# Mutations in a minibinder against a surface-adhesin protein E-like domain

The chemical problem was to cover a strand-rich surface where aromatic and aliphatic side chains lay among charged ones, many of them acidic. Burying nonpolar groups is generally favorable, whereas taking water away from an unpaired charge is costly. The target was a surface-adhesin protein E-like domain-containing protein from Nitrosomonadales, and the binder was a helical miniprotein of 91 residues.

Target sequence: MKKLLLILILALMNTNAIAEWTAVKWDHEDGGLTLYVDHATIRKENNRVKMLSLTDFEVIEKNETDLFSSRTQNEFDCEGKKMRQLYYALYSGSMGKGKMEHSNSEHLKWMPVKSGSMEEAMWTIACGKKA

Starting binder: METAEKLQELYEEIEELFEEAREKGAEDDEEARKELLEKVYELLQEFAEKHKDDDEIRRKVRLAIAIVIYDYYFKVMSLENVLKIIQEILL

Folding the sequences together gives this model.
């Protein structure tokens, strides 16, 4: 009885962090999409870093506006200045709170991080670099 | 039944646009890629309007539009992967 109660309490204490999405700005932002990162998800292993990001955007069809969001895990090559998406989930709602409509866990190809891009803003945060 | 056939035809039109763009080098040309995604966006919008009374078509087309918007901004996926995701959504 005491051992089971202790295990339950420890399990509850481990259900902890709510995601803390921090808005990110970048050069040439046009306002069609808002980027967030969760600093608590940064995991560094030598020159490689993984981090979660979230984007909010609108789909406008006629007079109807739908809110969507995409939660992604990206991996960054800090010295090579490259990035790849490890997975994403598309939600029919803002801030990852709607229904998960689609997801894909196939790792995508490494791509160069272009100056002034949203990817550079993420890479800069993940790798602790200066813009 | 009939909805599935309409969605299959839509996908085939999108696939043709991707092939045309790939032949023009859209994988390595940001401007050609943007033109492709704008054409796909317009096609999806027109299709949704044509079938506005079909809730399944509207739902699937809105999801495909979301993927197009996502790639328009991120450009982190290959065109093959974008097309595959659109296929999975529509079919």
């Amino acid at each position: 009885m005491k051992k089971l109660l202790l295990i339950l309490i420890l399990a509850l204490m481990n259900t902890n962090a709510i995601a803390e999405w921090t808005a990110v700005k970048w050069d040439h932002e046009d306002g069609g999409l808002t980027l967030y990162v969760d600093h608590a998800t940064i995991r560094k292993e030598n020159n490689r870093v993984k981090m979660l990001s979230l984007t909010d955007f609108e789909v406008i069809e006629k007079n109807e506006t739908d809110l969507f969001s995409s939660r992604t895990q990206n991996e960054f090559d800090c010295e090579g200045k490259k990035m790849r998406q490890l997975y994403y989930a598309l939600y029919s709602g803002s801030m990852g709170k709607g229904k998960m409509e689609h997801s894909n866990s196939e790792h995508l190809k490494w791509m160069p991080v272009k100056s002034g891009s949203m990817e550079e803003a993420m890479w800069t945060i993940a790798c602790g670099k200066k813009a | 039944m009939e909805t599935a056939e309409k969605l299959q035809e839509l996908y085939e039109e999108i696939e043709e646009l991707f092939e045309e763009a790939r032949e023009k080098g859209a994988e390595d040309d940001e401007e050609a890629r943007k033109e492709l995604l704008e054409k796909v966006y317009e096609l999806l919008q027109e299709f949704a309007e044509k079938h506005k009374d079909d809730d399944e078509i509207r739902r699937k087309v809105r999801l495909a539009i979301a993927i197009v918007i996502y790639d328009y901004y991120f450009k982190v996926m290959s065109l093959e992967n974008v097309l595959k995701i659109i296929q999975e959504i529509l079919l």

All structures and binding effects here were computed, and only experiments could confirm them. Each mutant was built on and compared with the reference, the best design up to that point. Residues belong to the binder unless marked as the target's.

1. F74H changed a loop residue that lay against target T55, M118 and M122. With F74H, the binder was expected to bind more tightly, and the mutant became the reference. Of those partners, H74 kept only target M118. A smaller, more polar ring may have suited this spot, although the contacts alone did not explain the gain.

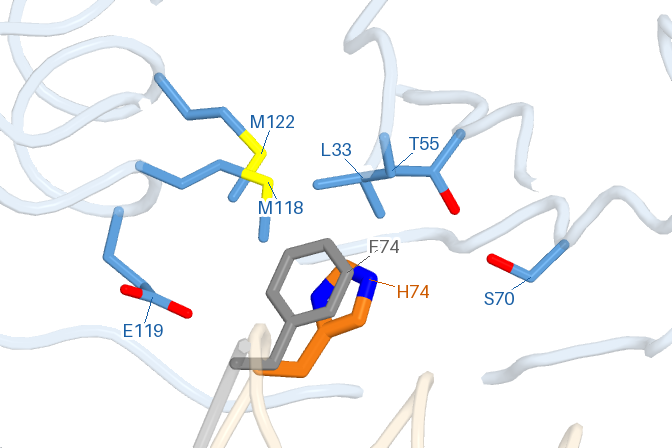
F74H near target T55, M118 and M122, with the old side chain in gray, the new one in orange and target residues in blue. In every panel, a dashed line is a polar contact in that particular model; the description keeps to bonds found in a majority of the models.

2. L63V shortened a helix 3 side chain that rested on target F68 and E101. The predicted change in binding was an increase, and the mutation was kept. V63 touched the same residues, so the benefit may have come from an easier fit of a compact nonpolar group.

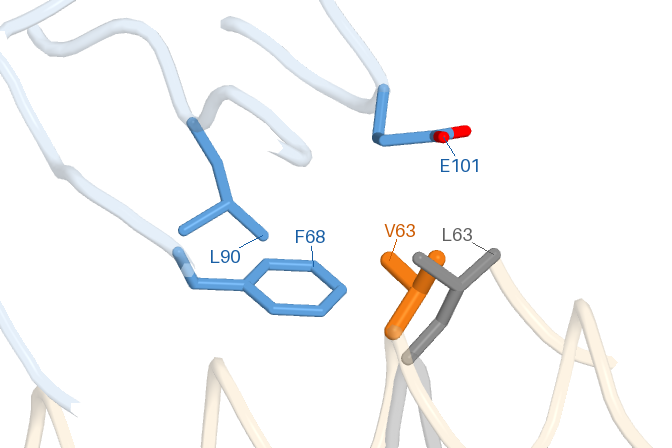
L63V beside target F68, L90 and E101.

3. E49W and V63K replaced a helix 2 glutamate salt-bridged to target K62 and the valine against target F68 and E101. The model marked this pair as probably a far worse binder, and the reference stood. No reliable binding arrangement emerged. Burying a lysine charge against a phenyl ring was a plausible cause, but its effect could not be separated from the tryptophan's.

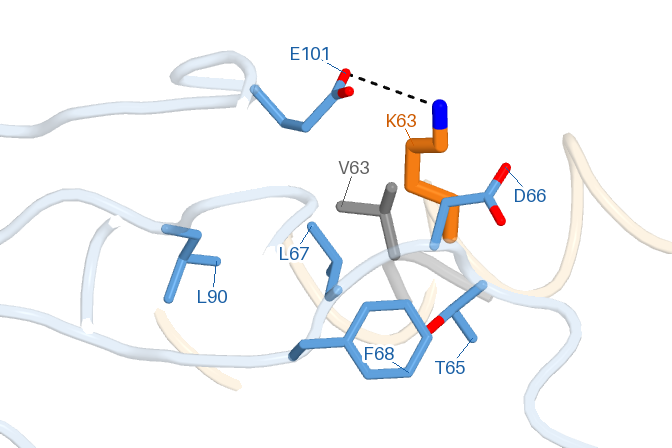
V63K with target D66, F68, L90 and E101.

4. K75N altered a loop lysine that only grazed target E119. The mutant was expected to bind about as tightly as the reference and was not kept. N75 had no lasting contact with the target, suggesting that the lysine's glancing touch had contributed little.

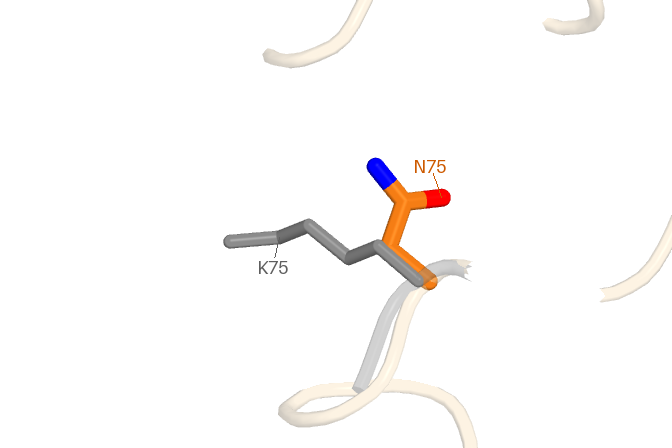
K75N, with no target residue near enough to be drawn.

5. Y70L and V76T were made together. In helix 3, Y70 lay on target S70 and hydrogen-bonded to target T72 and Q85, while loop residue V76 touched target M83 and E119. Computed binding increased, and both mutations were carried forward. L70 sat against target F57 and S70, and T76 retained the valine's partners. Nonpolar packing may have outweighed the lost hydrogen bonds, or the threonine hydroxyl may have suited its acidic neighbor.

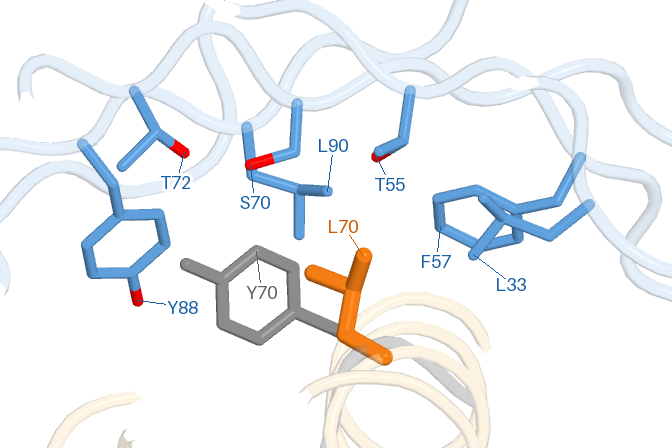
Y70L among target F57, S70 and T72.

6. R59Q and R62N removed positive charges from helix 3. R59 sat near the like charge of target K99, and R62 formed salt bridges with target E61, E64 and D66. The prediction was for a far worse binder, so neither was kept. The model could not settle on a bound position. Loss of R62 from the acidic cluster seemed the likelier cause, since asparagine is short and neutral, but it was not tested alone.

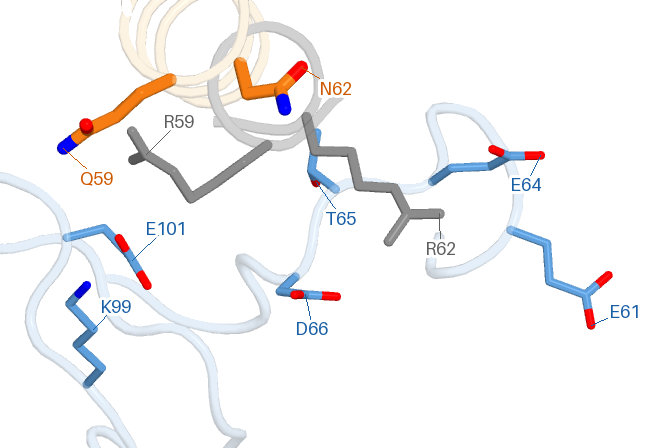
R62N and R59Q with target E61, E64, D66, K99 and E101.

7. I65N and L70T put polar groups into helix 3, where I65 had touched target V59 and L70 had touched target F57 and S70. With both, the binder was expected to bind much less tightly, and they were dropped. The new side chains only skimmed those partners. Also lost were the R62 salt bridge to target E64, K75 packing against target E119 and the E88 hydrogen bond to target H102. Poorer nonpolar coverage probably loosened the wider interface.

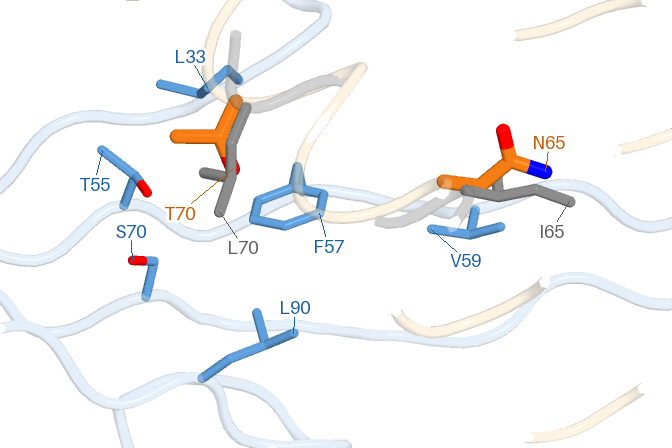
L70T and I65N facing target F57, V59 and S70.

8. E49Y and H74M replaced the glutamate paired with target K62 and the loop histidine on target M118. The modelled change in binding was an increase, making this the reference. Y49 gave up the salt bridge and just brushed target E61, while M74 stayed on target M118. The bridge thus appeared dispensable. Flexible methionine may have fitted better than a ring, though neither mutation could be credited separately.

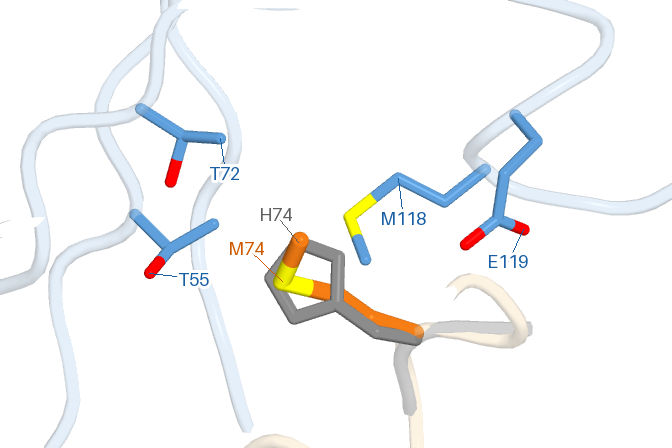
H74M near target T55, T72, M118 and E119.

9. D28G changed a loop residue without a stable target contact, and I85H a helix 4 residue lying against target Y88 and H102. As modelled, this was probably a far worse binder, and it was set aside. The binder shifted, bringing H85 to target L108 and R62 to target T65 and L67. E30, Q45 and A48 lost their links to target K114, I60 and E61, respectively. Histidine may have suited the aromatic patch poorly, although glycine could also have loosened its loop.

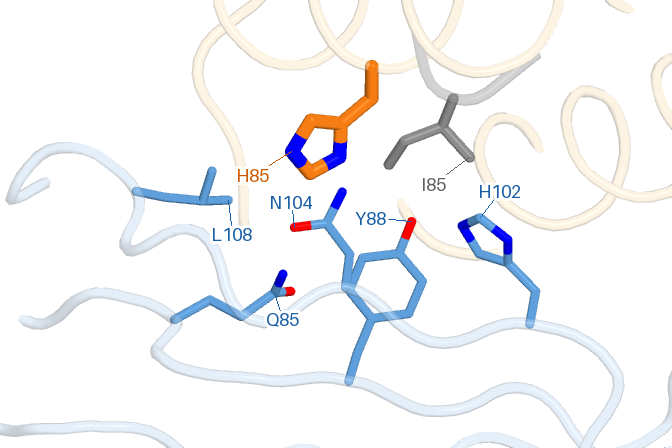
I85H with target Y88, H102 and L108.

10. I69V trimmed a helix 3 residue spanning target F57 and V59, and M74F restored phenylalanine where methionine met target M118. The mutant was expected to bind much less tightly and was not adopted. V69 reached only target F57, while F74 touched target M118 and M122. R58 lost its salt bridge to target E61, and V63 left target F68. Both mutations may have contributed, as replacing F74 had earlier been favorable.

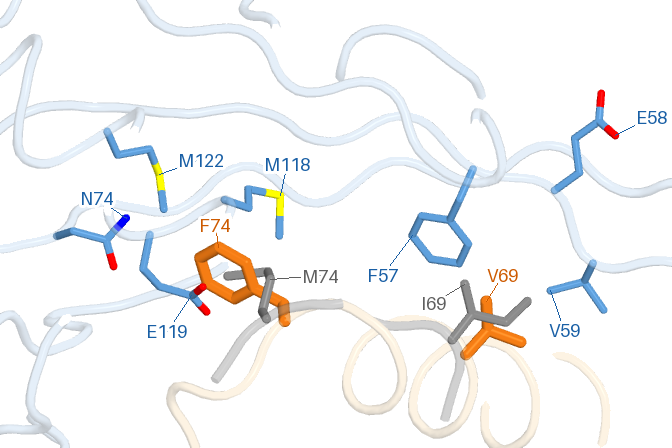
M74F and I69V with target F57, V59, M118 and M122.

11. I69V was next combined with E88H, changing the isoleucine on target F57 and V59 and a helix 4 glutamate hydrogen-bonded to target H102. Predicted binding showed a large decrease, and the reference stayed. V69 again missed target V59, and H88 lay against target H102 without the hydrogen bond. R62 gained contact with target F68 as V63 lost it, and I89 left target H102. The recurring losses pointed to the missing methyl group at 69, though no mutant isolated it.

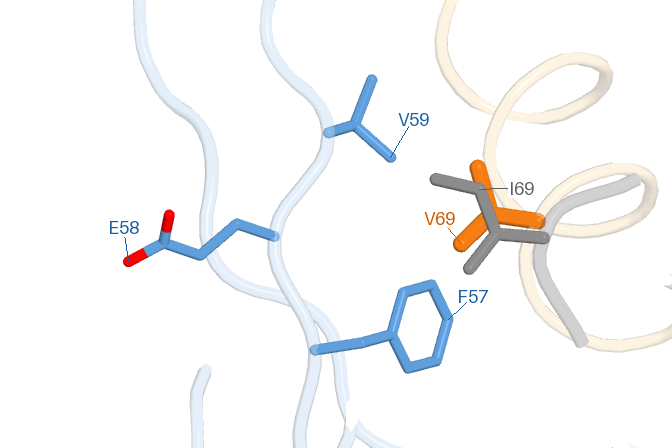
I69V beside target F57, E58 and V59.

12. Y41W enlarged a helix 2 ring in light contact with target I60. The model indicated a worse binder, and the mutation was dropped. W41 found no steady partner, while A48 and R58 lost target E61 and I89 lost target H102. The bulkier ring may have disturbed the seating of the helices indirectly.

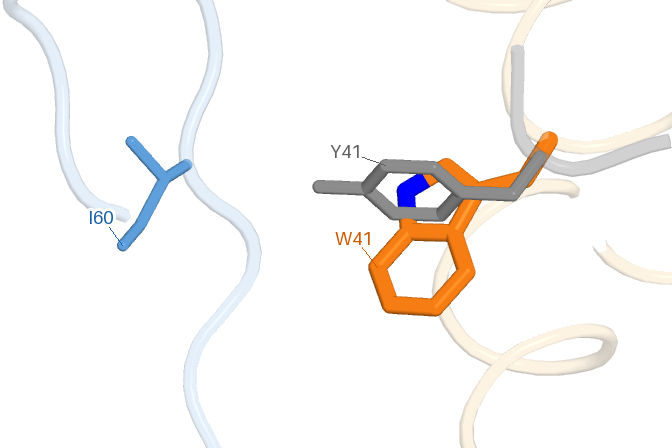
Y41W near target I60.

13. Y73N replaced a helix 3 tyrosine that covered target D30, G32 and L33 and hydrogen-bonded to that aspartate. With Y73N, the binder was expected to bind far less tightly, so tyrosine was retained. N73 touched only target L33, and V63 lost target F68. Asparagine apparently lacked both the ring's surface and the reach of its hydroxyl.

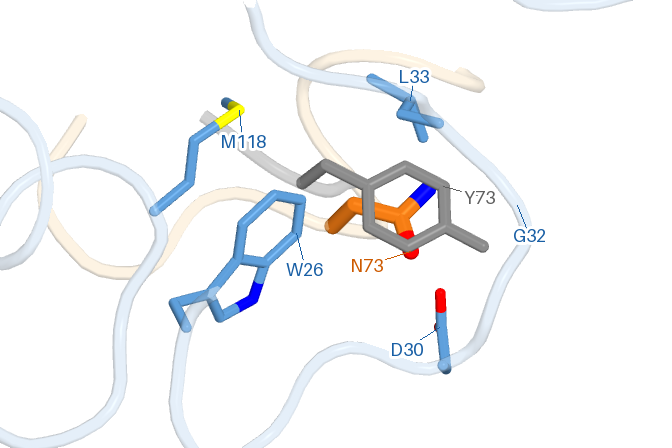
Y73N with target W26, D30, G32 and L33.

14. K24A shortened a helix 1 lysine that made no persistent target contact. The computed change in binding was essentially none, and the reference was unchanged. A24 also stayed off the target, which probably explained the result. I89 lost its contact with target H102 at no evident cost.

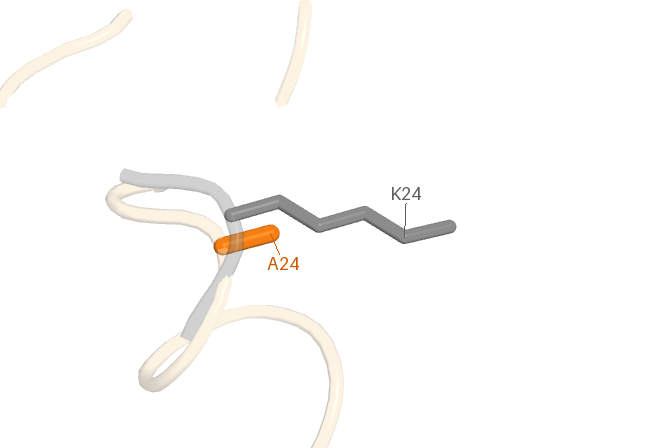
K24A, with no target residue within drawing range.

15. E88W put an indole in place of the glutamate hydrogen-bonded to target H102. The mutant was predicted to be a far worse binder and was discarded. W88 scarcely met that histidine, I67 lost target Y88, and K75 lost its backbone hydrogen bond to target E119. The position seemed to need a hydrogen-bond acceptor of suitable reach more than added bulk.

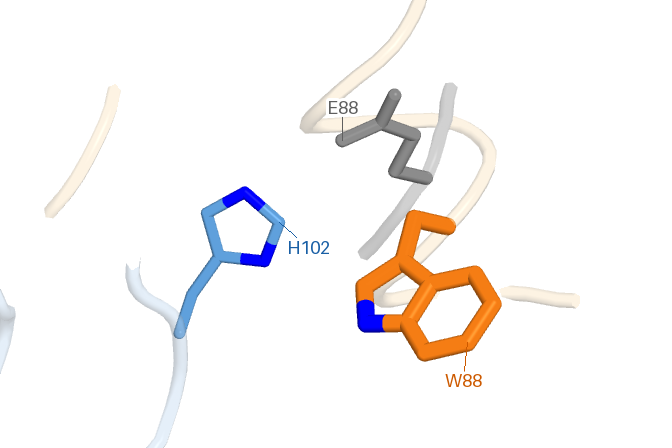
E88W next to target H102.

16. Y73E and K75R changed the tyrosine on target D30, G32 and L33 and the loop lysine, which now lay against target E119 and bonded to it through the backbone. The pair was expected to bind less tightly and was not kept. E73 still touched target L33 but brought a negative charge near target D30, and R75 kept only the backbone bond. Loss of the ring probably mattered, as with Y73N, perhaps along with charge repulsion.

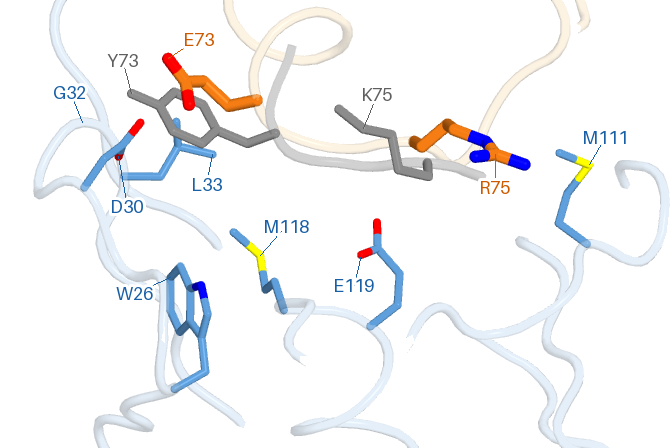
Y73E and K75R with target D30, G32, L33 and E119.

17. R62Y and I67T altered helix 3, where R62 formed salt bridges with target E64 and D66 and I67 rested on target Y88 and L90. Modelled binding fell sharply, and the reference stood. No dependable complex was obtained. Removing the charge at 62 again seemed costly, though the polar threonine could also have weakened packing.

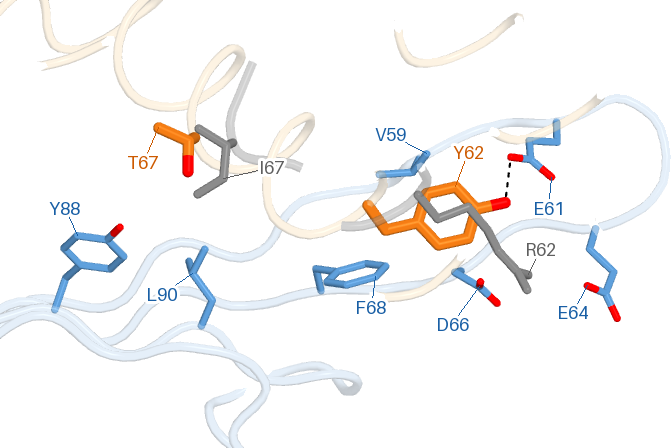
R62Y and I67T with target E61, E64, D66, Y88 and L90.

18. E30D shortened a helix 2 glutamate paired with target K114, and L70I reshaped the leucine on target F57 and S70. The prediction read as a probably neutral change, and neither was adopted. D30 and I70 preserved those interactions, although M74 lost target M118. Conserving charge and nonpolar volume apparently sufficed.

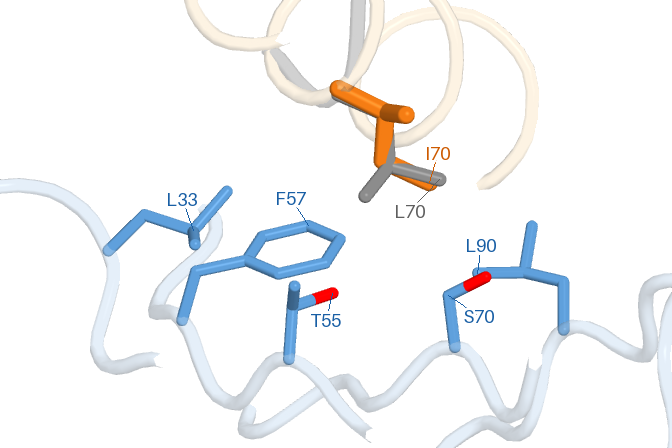
L70I among target L33, T55, F57, S70 and L90.

The best design was mutant 8, which was predicted to bind far better than the start, with a confidently modelled interface. It differed from the starting binder by E49Y, L63V, Y70L, F74M and V76T.

Final binder: METAEKLQELYEEIEELFEEAREKGAEDDEEARKELLEKVYELLQEFAYKHKDDDEIRRKVRVAIAIVILDYYMKTMSLENVLKIIQEILL

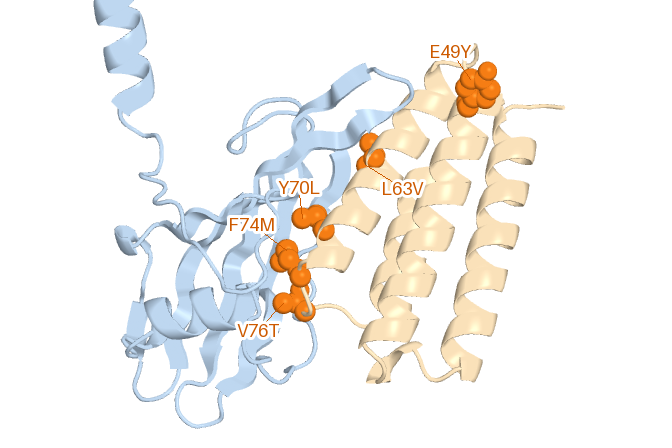
The final complex, with the target in pale blue, the binder in pale orange and side chains that differ from the start as orange spheres.

For this target, the predictions favored a nonpolar face on helix 3, with V63, I65, A66, I67, I69 and L70 covering target F57, V59, F68, Y88 and L90. Size seemed to matter: valine was preferred to leucine at 63, and paired mutations suggested isoleucine at 69 and either leucine or isoleucine at 70. Nearby, the favored design placed methionine at 74 against target M118 and isoleucine at 85 against target Y88 and H102.

Around that core, the predictions favored arginines at 58 and 62 facing the acidic cluster of target E61, E64 and D66, tyrosine at 73 reaching target D30, and glutamate at 88 bonding to target H102. Single mutations supported the choices at 73 and 88 most directly, while 24, 30, 49 and 75 tolerated some substitution. The predictions argued against tryptophan at 41 or 88, phenylalanine at 74 and loss of the ring at 73. On the less certain evidence of paired mutations, they also disfavored a neutral residue at 62 and polar or charged replacements at 63, 65, 67, 70 and 85.